Mutating a minibinder against a Salinigranum transcriptional regulator

The starting design is a 63-residue minibinder that pairs its first strand with a strand of its target, a transcriptional regulator from Salinigranum, and lays its helix across the neighboring target helices.

Starting design: MEKAKITLRFDEYGNIQEVKVTYKGKTKSKKIDSKNKSIGLPDSLADDILEALNKIIDEILKE

Target: MSSKNGEVRETADMEESSEVFDTLGDELSRRILVEAVSETVTASSLAKQFDVAPATVYRRLNGLCDLGFISEVTDIRQVSSSEAGYRTDVRTLVLALSSDGFDVVQAESGLRAAISLVLERIDVTEATFKFDDGTATVTMSMDDAALHELHDSYHAVAQGDGDGNGNGDVESDTDQ

Predicted structure:
Amino acid sequence: MSSKNGEVRETADMEESSEVFDTLGDELSRRILVEAVSETVTASSLAKQFDVAPATVYRRLNGLCDLGFISEVTDIRQVSSSEAGYRTDVRTLVLALSSDGFDVVQAESGLRAAISLVLERIDVTEATFKFDDGTATVTMSMDDAALHELHDSYHAVAQGDGDGNGNGDVESDTDQ
Amino acid sequence: MEKAKITLRFDEYGNIQEVKVTYKGKTKSKKIDSKNKSIGLPDSLADDILEALNKIIDEILKE
Repeated sequence: MSSKNGEVRETADMEESSEVFDTLGDELSRRILVEAVSETVTASSLAKQFDVAPATVYRRLNGLCDLGFISEVTDIRQVSSSEAGYRTDVRTLVLALSSDGFDVVQAESGLRAAISLVLERIDVTEATFKFDDGTATVTMSMDDAALHELHDSYHAVAQGDGDGNGNGDVESDTDQ
Repeated sequence: MEKAKITLRFDEYGNIQEVKVTYKGKTKSKKIDSKNKSIGLPDSLADDILEALNKIIDEILKE
């Protein structure tokens, strides 16, 4: 039992963050990610380019794949031979520190996860997600009943919060 | 059948930039200054989205 706050935190979250930092701290791994942003690379091409053993490159590629930073290309038009090709999947990482721990997330994945959490809390009839290089647009539809239920739920919480009665001798949680 | 249409726009870091709601012919939107937004964890971003959405819906329904 390692938690001091009465909440249990999984050890795996700390290990995952540590693996990300260790991997990004490795110069060869960073170079591989950069090269594979705009072009499909292979272990052979990287080994020649960086003057390192192919086995070393494979280990770096496997680690990057395990973290989801790079992936093997499945489109045969982009694979030049019998050797596997790779492309970098990550563009933007967000680092967040809270009392719950240190997280590293891909910005697109984090946004998609946040939208999934929203969709668990509201009842929509359809949703579309459009992620264009550098921006995202989400469009949703709610029927009349769902919209009023959301509003009623929000209103109930706001009234229970008591913020509208001022700040007598009770300290406010708001940003001041 | 009456439906509300909600549009969320985000920047490259996942910060919410604009919330727009159209309902019963009314459209309200709020553009949000990125300097004051959390960048972050999915839970925090989801809470920010829901808060902005609820405020706009409240305005639309109150007239």

Backbone hydrogen bonds join binder Glu2, Ala4, Ile6, Leu8, Phe10 and Glu12 to alternate target residues from Asp144 back to Gly134. The binder helix begins against target Leu111, Ala114 and Leu117, forms a salt bridge from its Asp47 to target Arg121, and ends beside target Leu147, His151 and Tyr154. All structures and outcomes here come from a structural model, so they are plausible predictions that have not been checked by experiment.

1. I57V is computed to be neutral against the starting design, our first incumbent. Valine, late in the binder helix, touches target Leu147 and His151 as isoleucine does, so the extra carbon seems dispensable. The mutation is not kept.

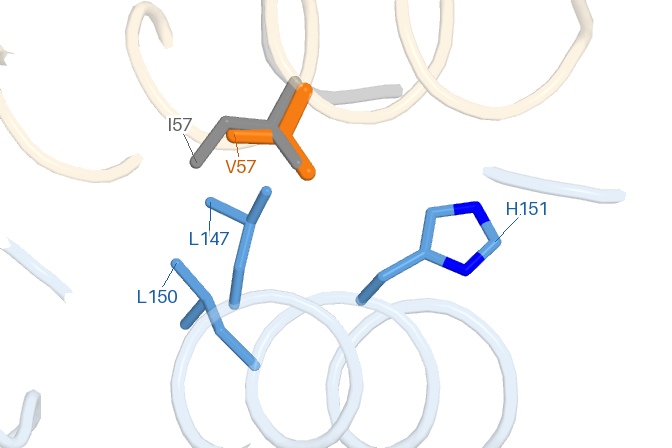
I57V beside target Leu147, Leu150 and His151, with the old side chain gray, the new one orange and target residues blue. In every panel, a dashed line is a polar contact in that particular model; only those that persist from model to model count as bonds in the text.

2. E2D leaves predicted binding about the same, and the incumbent stands. This loop residue bonds to target Asp144 through its backbone, which the shorter acid can do equally well.

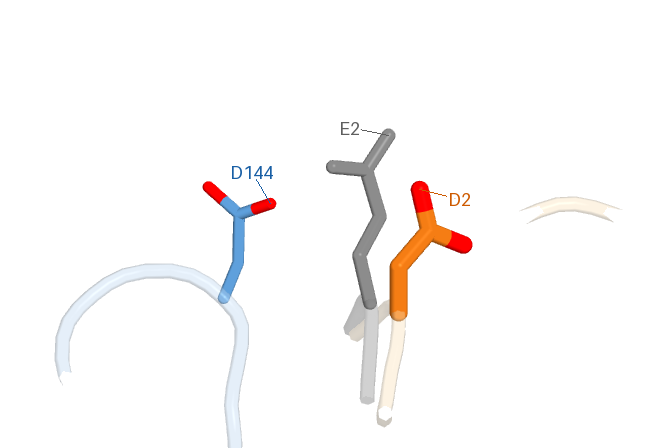
E2D next to target Asp144.

3. D58Y makes no appreciable computed difference and is not adopted. Near the end of the binder helix, aspartate hydrogen-bonds to target His151; tyrosine gives up that bond and rests against His151 and His155. The added surface may simply offset the lost polar contact.

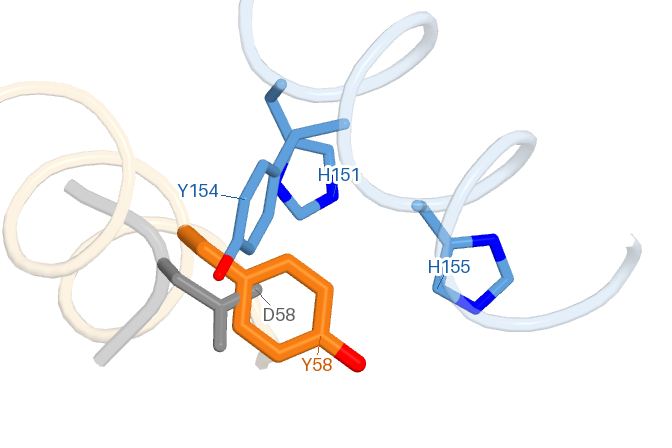
D58Y with target His151, Tyr154 and His155.

4. D58L is neither a better nor a poorer predicted binder, so Asp58 stays. Leucine leaves target His151 for His155, while binder Ile57 picks up target Leu150. Again the hydrogen bond looks replaceable.

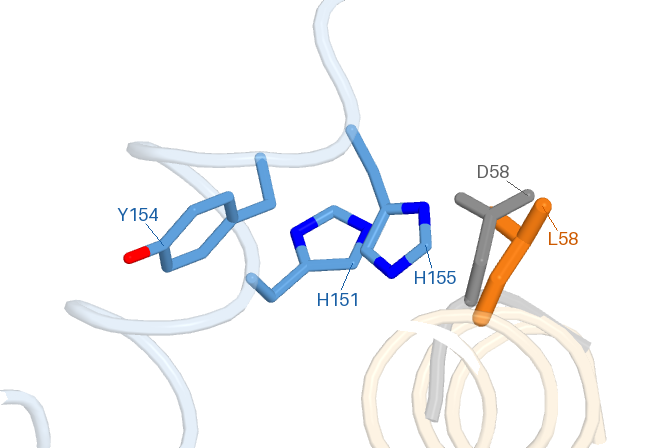
D58L with target His151, Tyr154 and His155.

5. K3Y/L41Y/L53W/I57T is computed to be strongly unfavorable. Binder Leu41, in a loop, lies against target Ala96 and Asp103, whereas tyrosine finds no lasting partner. In the helix, Leu53 only grazes target Ile122, but tryptophan reaches Ile122, Met140, Met142 and Leu150. Binder Tyr3 firms up contacts that lysine scarcely makes, and Thr57 keeps isoleucine's neighbors with a more polar side chain. The lost loop contact or crowding by the tryptophan could be responsible, but neither is isolated.

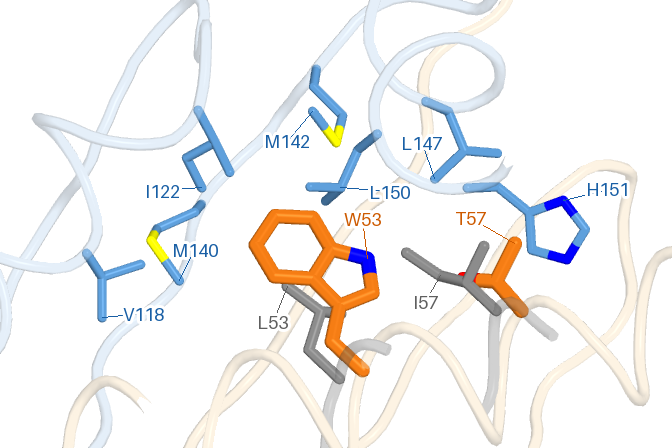
L53W and I57T among target Val118, Ile122, Met140, Met142, Leu147, Leu150 and His151.

6. K3H/F10Y/Y23F/P42V is a poorer predicted binder. The pose moves, and the backbone bonds of binder residues 2, 4 and 10 each slip two residues along the target strand, Tyr10 pairing with target Gly134 instead of Ala136. Binder Phe23 lacks the hydroxyl for bonding to target Asp144, Val42 loses target Gly110, and His3 gains a hydrogen bond to target Ser141. The slipped register is a plausible cost, though no single mutation can be blamed.

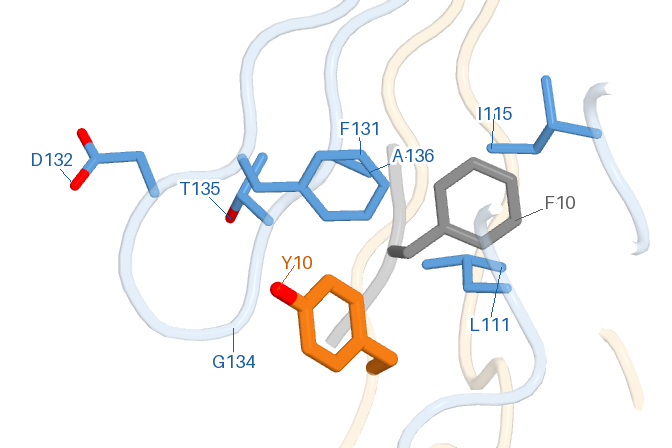
F10Y near target Leu111, Phe131, Gly134, Thr135 and Ala136.

7. K5R/F10L/L45M/D58Y is computed to be favorable and becomes the incumbent. On the binder strand, Leu10 keeps the backbone bond to target Ala136 but gives up phenylalanine's contacts with Leu111 and Val138, while Arg5 lies over target Thr139 as lysine does. In the helix, Met45 retains target Leu111 and Ala114, and Tyr58 meets the rings of target His151 and Tyr154. Binder Arg9 and Glu12 also gain target Thr135 and Phe131, respectively, so that end of the strand may settle more closely. D58Y alone is neutral, which suggests that the gain needs at least one of the other mutations.

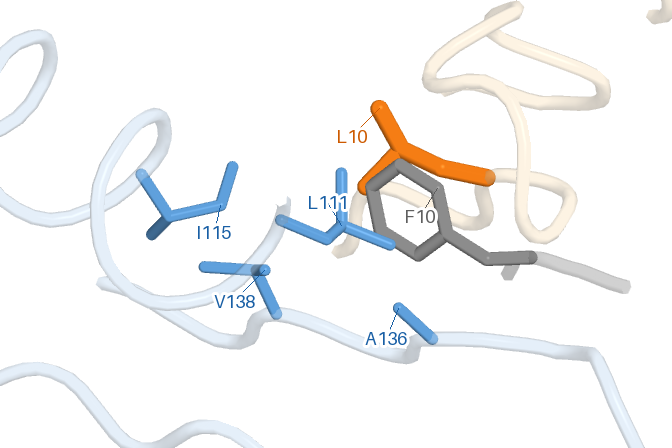
F10L with target Leu111, Ile115, Ala136 and Val138.

8. L10E gives a far poorer predicted binder than the new incumbent. Glutamate keeps the backbone bond to target Ala136 and adds a hydrogen bond to Ser109, but it brings a charge up against the target's nonpolar Leu111. Binder Glu12 also loses target Phe131 and its backbone bond to Gly134. The new bond probably cannot pay for stripping water from a carboxylate and loosening the adjacent loop.

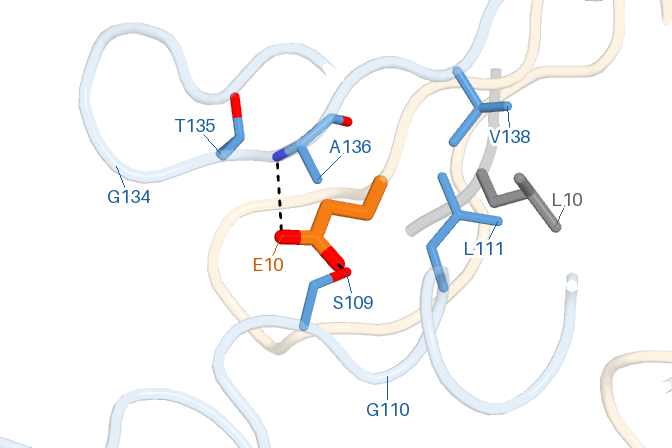
L10E among target Ser109, Leu111, Gly134, Thr135 and Ala136.

9. With D43V the design is a better predicted binder, and this variant takes over as incumbent. Aspartate, near the start of the binder helix, hardly reaches target Leu117; valine sits against it. Further along, binder Leu50 gains target Ile122 and binder Ile57 regains target His151. This mutation stands alone, so it earns the credit, most likely because a nonpolar side chain suits a leucine neighbor better than a charge does.

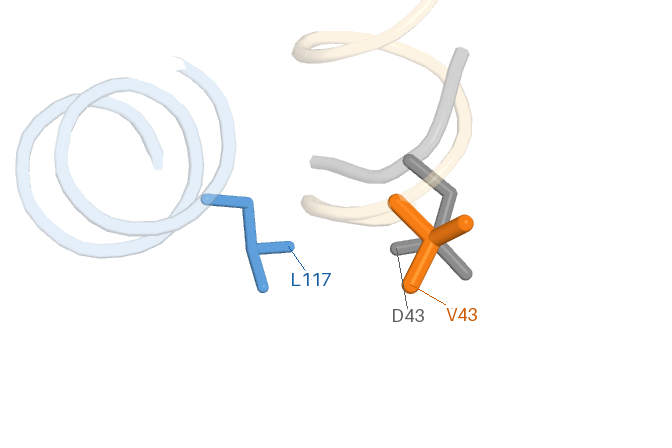
D43V beside target Leu117.

10. L8F is computed to be highly unfavorable. Leucine, in the middle of the binder's paired strand, fits against target Val138 and Met140. Phenylalanine keeps both and reaches Ala114 too, but the binder shifts, its Ile6 losing side-chain contact with target Met140 and its Leu10 leaving target Ile115. The ring appears too bulky for this space.

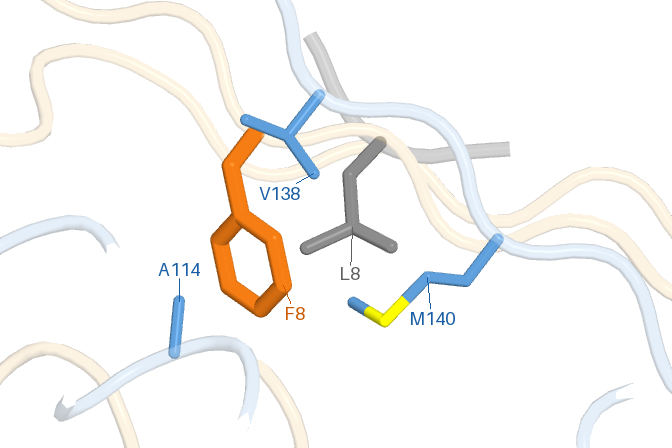
L8F with target Ala114, Val138 and Met140.

11. A4L/L8W/E12H/P42Y is a much poorer predicted binder. In the loop after the first strand, His12 hydrogen-bonds to target Thr92 but drops glutamate's contacts with Ala107 and Phe131. Binder Trp8 extends to target Val118, while Leu4 and Tyr42 keep their predecessors' partners. Both ends of the pairing suffer: binder Glu2 loses its backbone bond to target Asp144, and binder Leu10 its packing against target Ala136. Bulk at position 8 is again a suspect, though the other mutations may contribute.

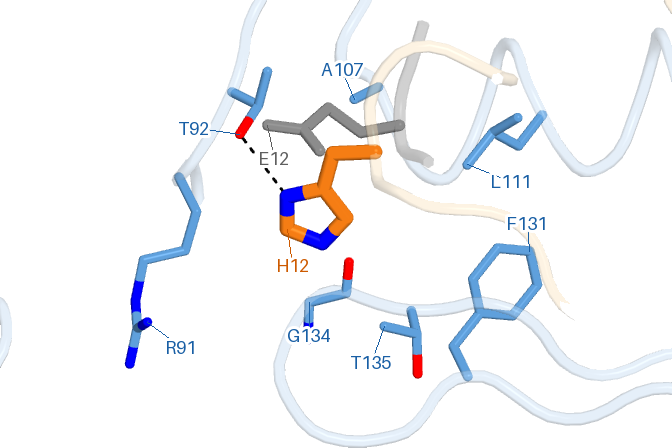
E12H near target Thr92, Ala107, Phe131 and Gly134.

12. For A4S/L8A/D11F/A46I the computed effect is severely unfavorable. The model cannot place this binder reliably, so there are no new contacts to interpret. In the incumbent, Ala4 touches target Leu147, Ala46 faces target Ala114 and Leu117, and Asp11 is peripheral. Cutting back binder Leu8 could leave a hollow over target Val138 and Met140, and Ile46 could crowd the helices, but both are conjecture.

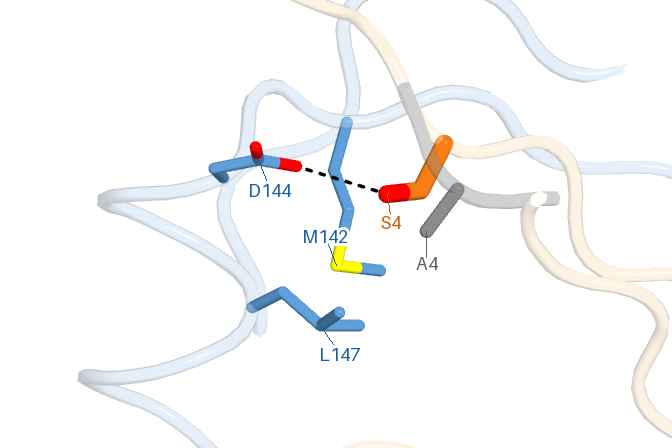
A4S with target Met142, Asp144 and Leu147.

13. A4I/V43G/N54L/L61M comes out a far poorer predicted binder. Glycine all but abandons valine's contact with target Leu117 and tends to destabilize helices. The other mutations add neighbors: binder Ile4 reaches target Asp144, Leu54 target Leu150, and Met61 target His148. Yet binder Leu8 loses its packing against target Val138, and binder Tyr23 leaves target Leu147. Removing the valine probably hurts, and a larger residue 4 may displace the tyrosine.

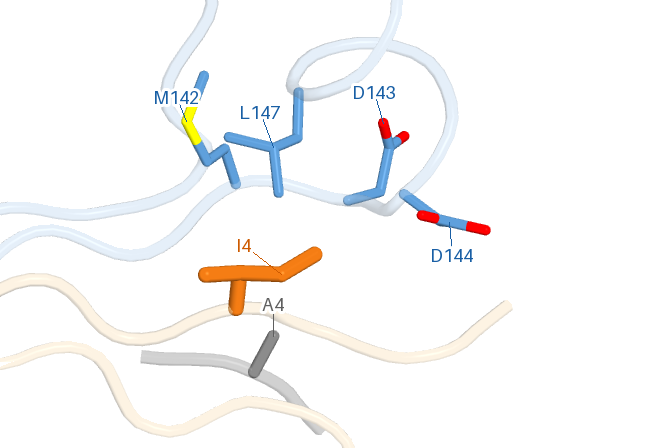
A4I with target Met142, Asp143, Asp144 and Leu147.

14. L61F is computed to be about neutral and is not kept. At the end of the binder helix, phenylalanine holds target Leu147 but lacks leucine's contact with His151. This edge of the interface seems to have room for a ring without rewarding it.

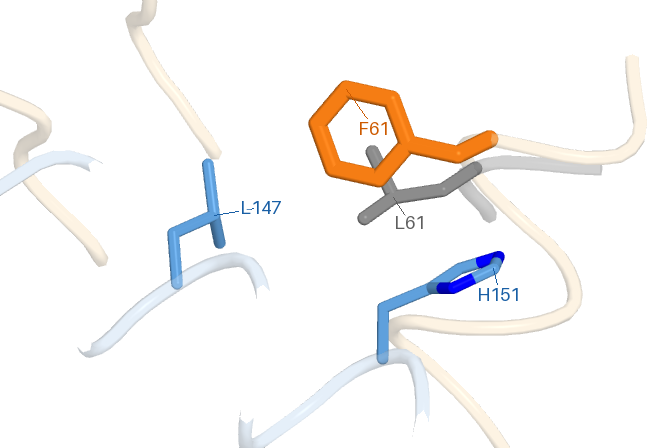
L61F beside target Leu147 and His151.

15. I39V leaves predicted binding essentially unchanged, and the incumbent remains. Either branched side chain in this binder loop covers target Val94, so the smaller one apparently suffices.

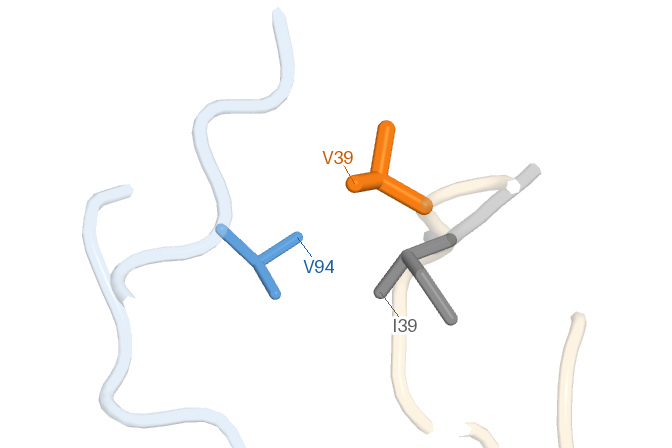
I39V next to target Val94.

16. I6M/L10F/D47S/N54M is computed to be very unfavorable. Serine removes the binder helix's salt bridge to target Arg121 and makes no stable contact in its place. Binder Met6 adds target Ser141, Phe10 adds target Leu111 and Val138, and Met54 adds target Leu150, while binder Met45 and Leu50 lose target Leu111 and Ile122, respectively. The missing salt bridge is an attractive explanation, but it cannot be separated from the repacking around the other mutations.

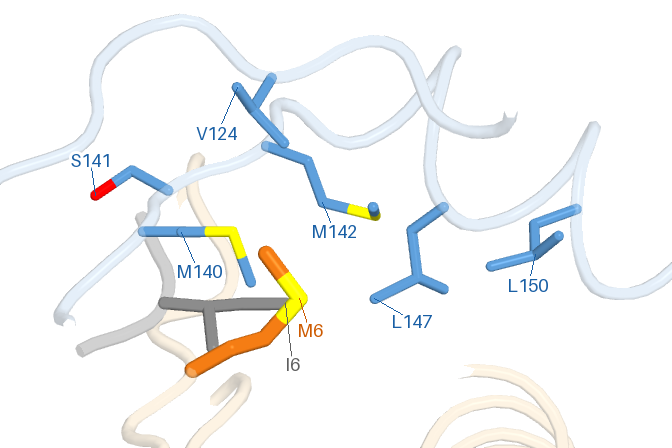
I6M among target Val124, Met140, Ser141, Met142, Leu147 and Leu150.

The best design overall is variant 9, which carries K5R/F10L/D43V/L45M/D58Y. It is a better predicted binder than the start, with a confidently modelled interface.

Final design: MEKARITLRLDEYGNIQEVKVTYKGKTKSKKIDSKNKSIGLPVSMADDILEALNKIIYEILKE

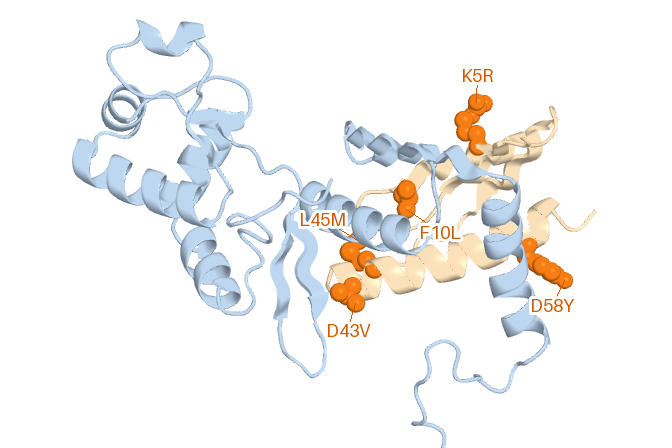
The whole final complex, with the target pale blue, the binder pale orange and side chains that differ from the start as orange spheres.

The predictions favor a binder whose strand pairs in register with target Gly134 through Asp144 and presents modest nonpolar side chains: Ala4, Ile6, Leu8 and Leu10. The clearest things to avoid are an aromatic ring at binder position 8 and an acid at 10, each strongly unfavorable in the model on its own. Every replacement of binder Ala4 also fares badly, though always alongside other mutations.

On the binder helix, the best-supported preference is valine at 43, a nonpolar partner for target Leu117. Binder Asp47 opposite target Arg121, Leu41 against target Ala96, and Tyr23 bonded to target Asp144 seem worth preserving, on the weaker evidence of combined mutations. Binder positions 2, 39 and 57 tolerate slightly smaller side chains, 61 accepts phenylalanine, and 58 takes an acid, leucine or tyrosine. Extra contact from bigger side chains is no guarantee of better predicted binding, particularly when it disturbs the paired strand.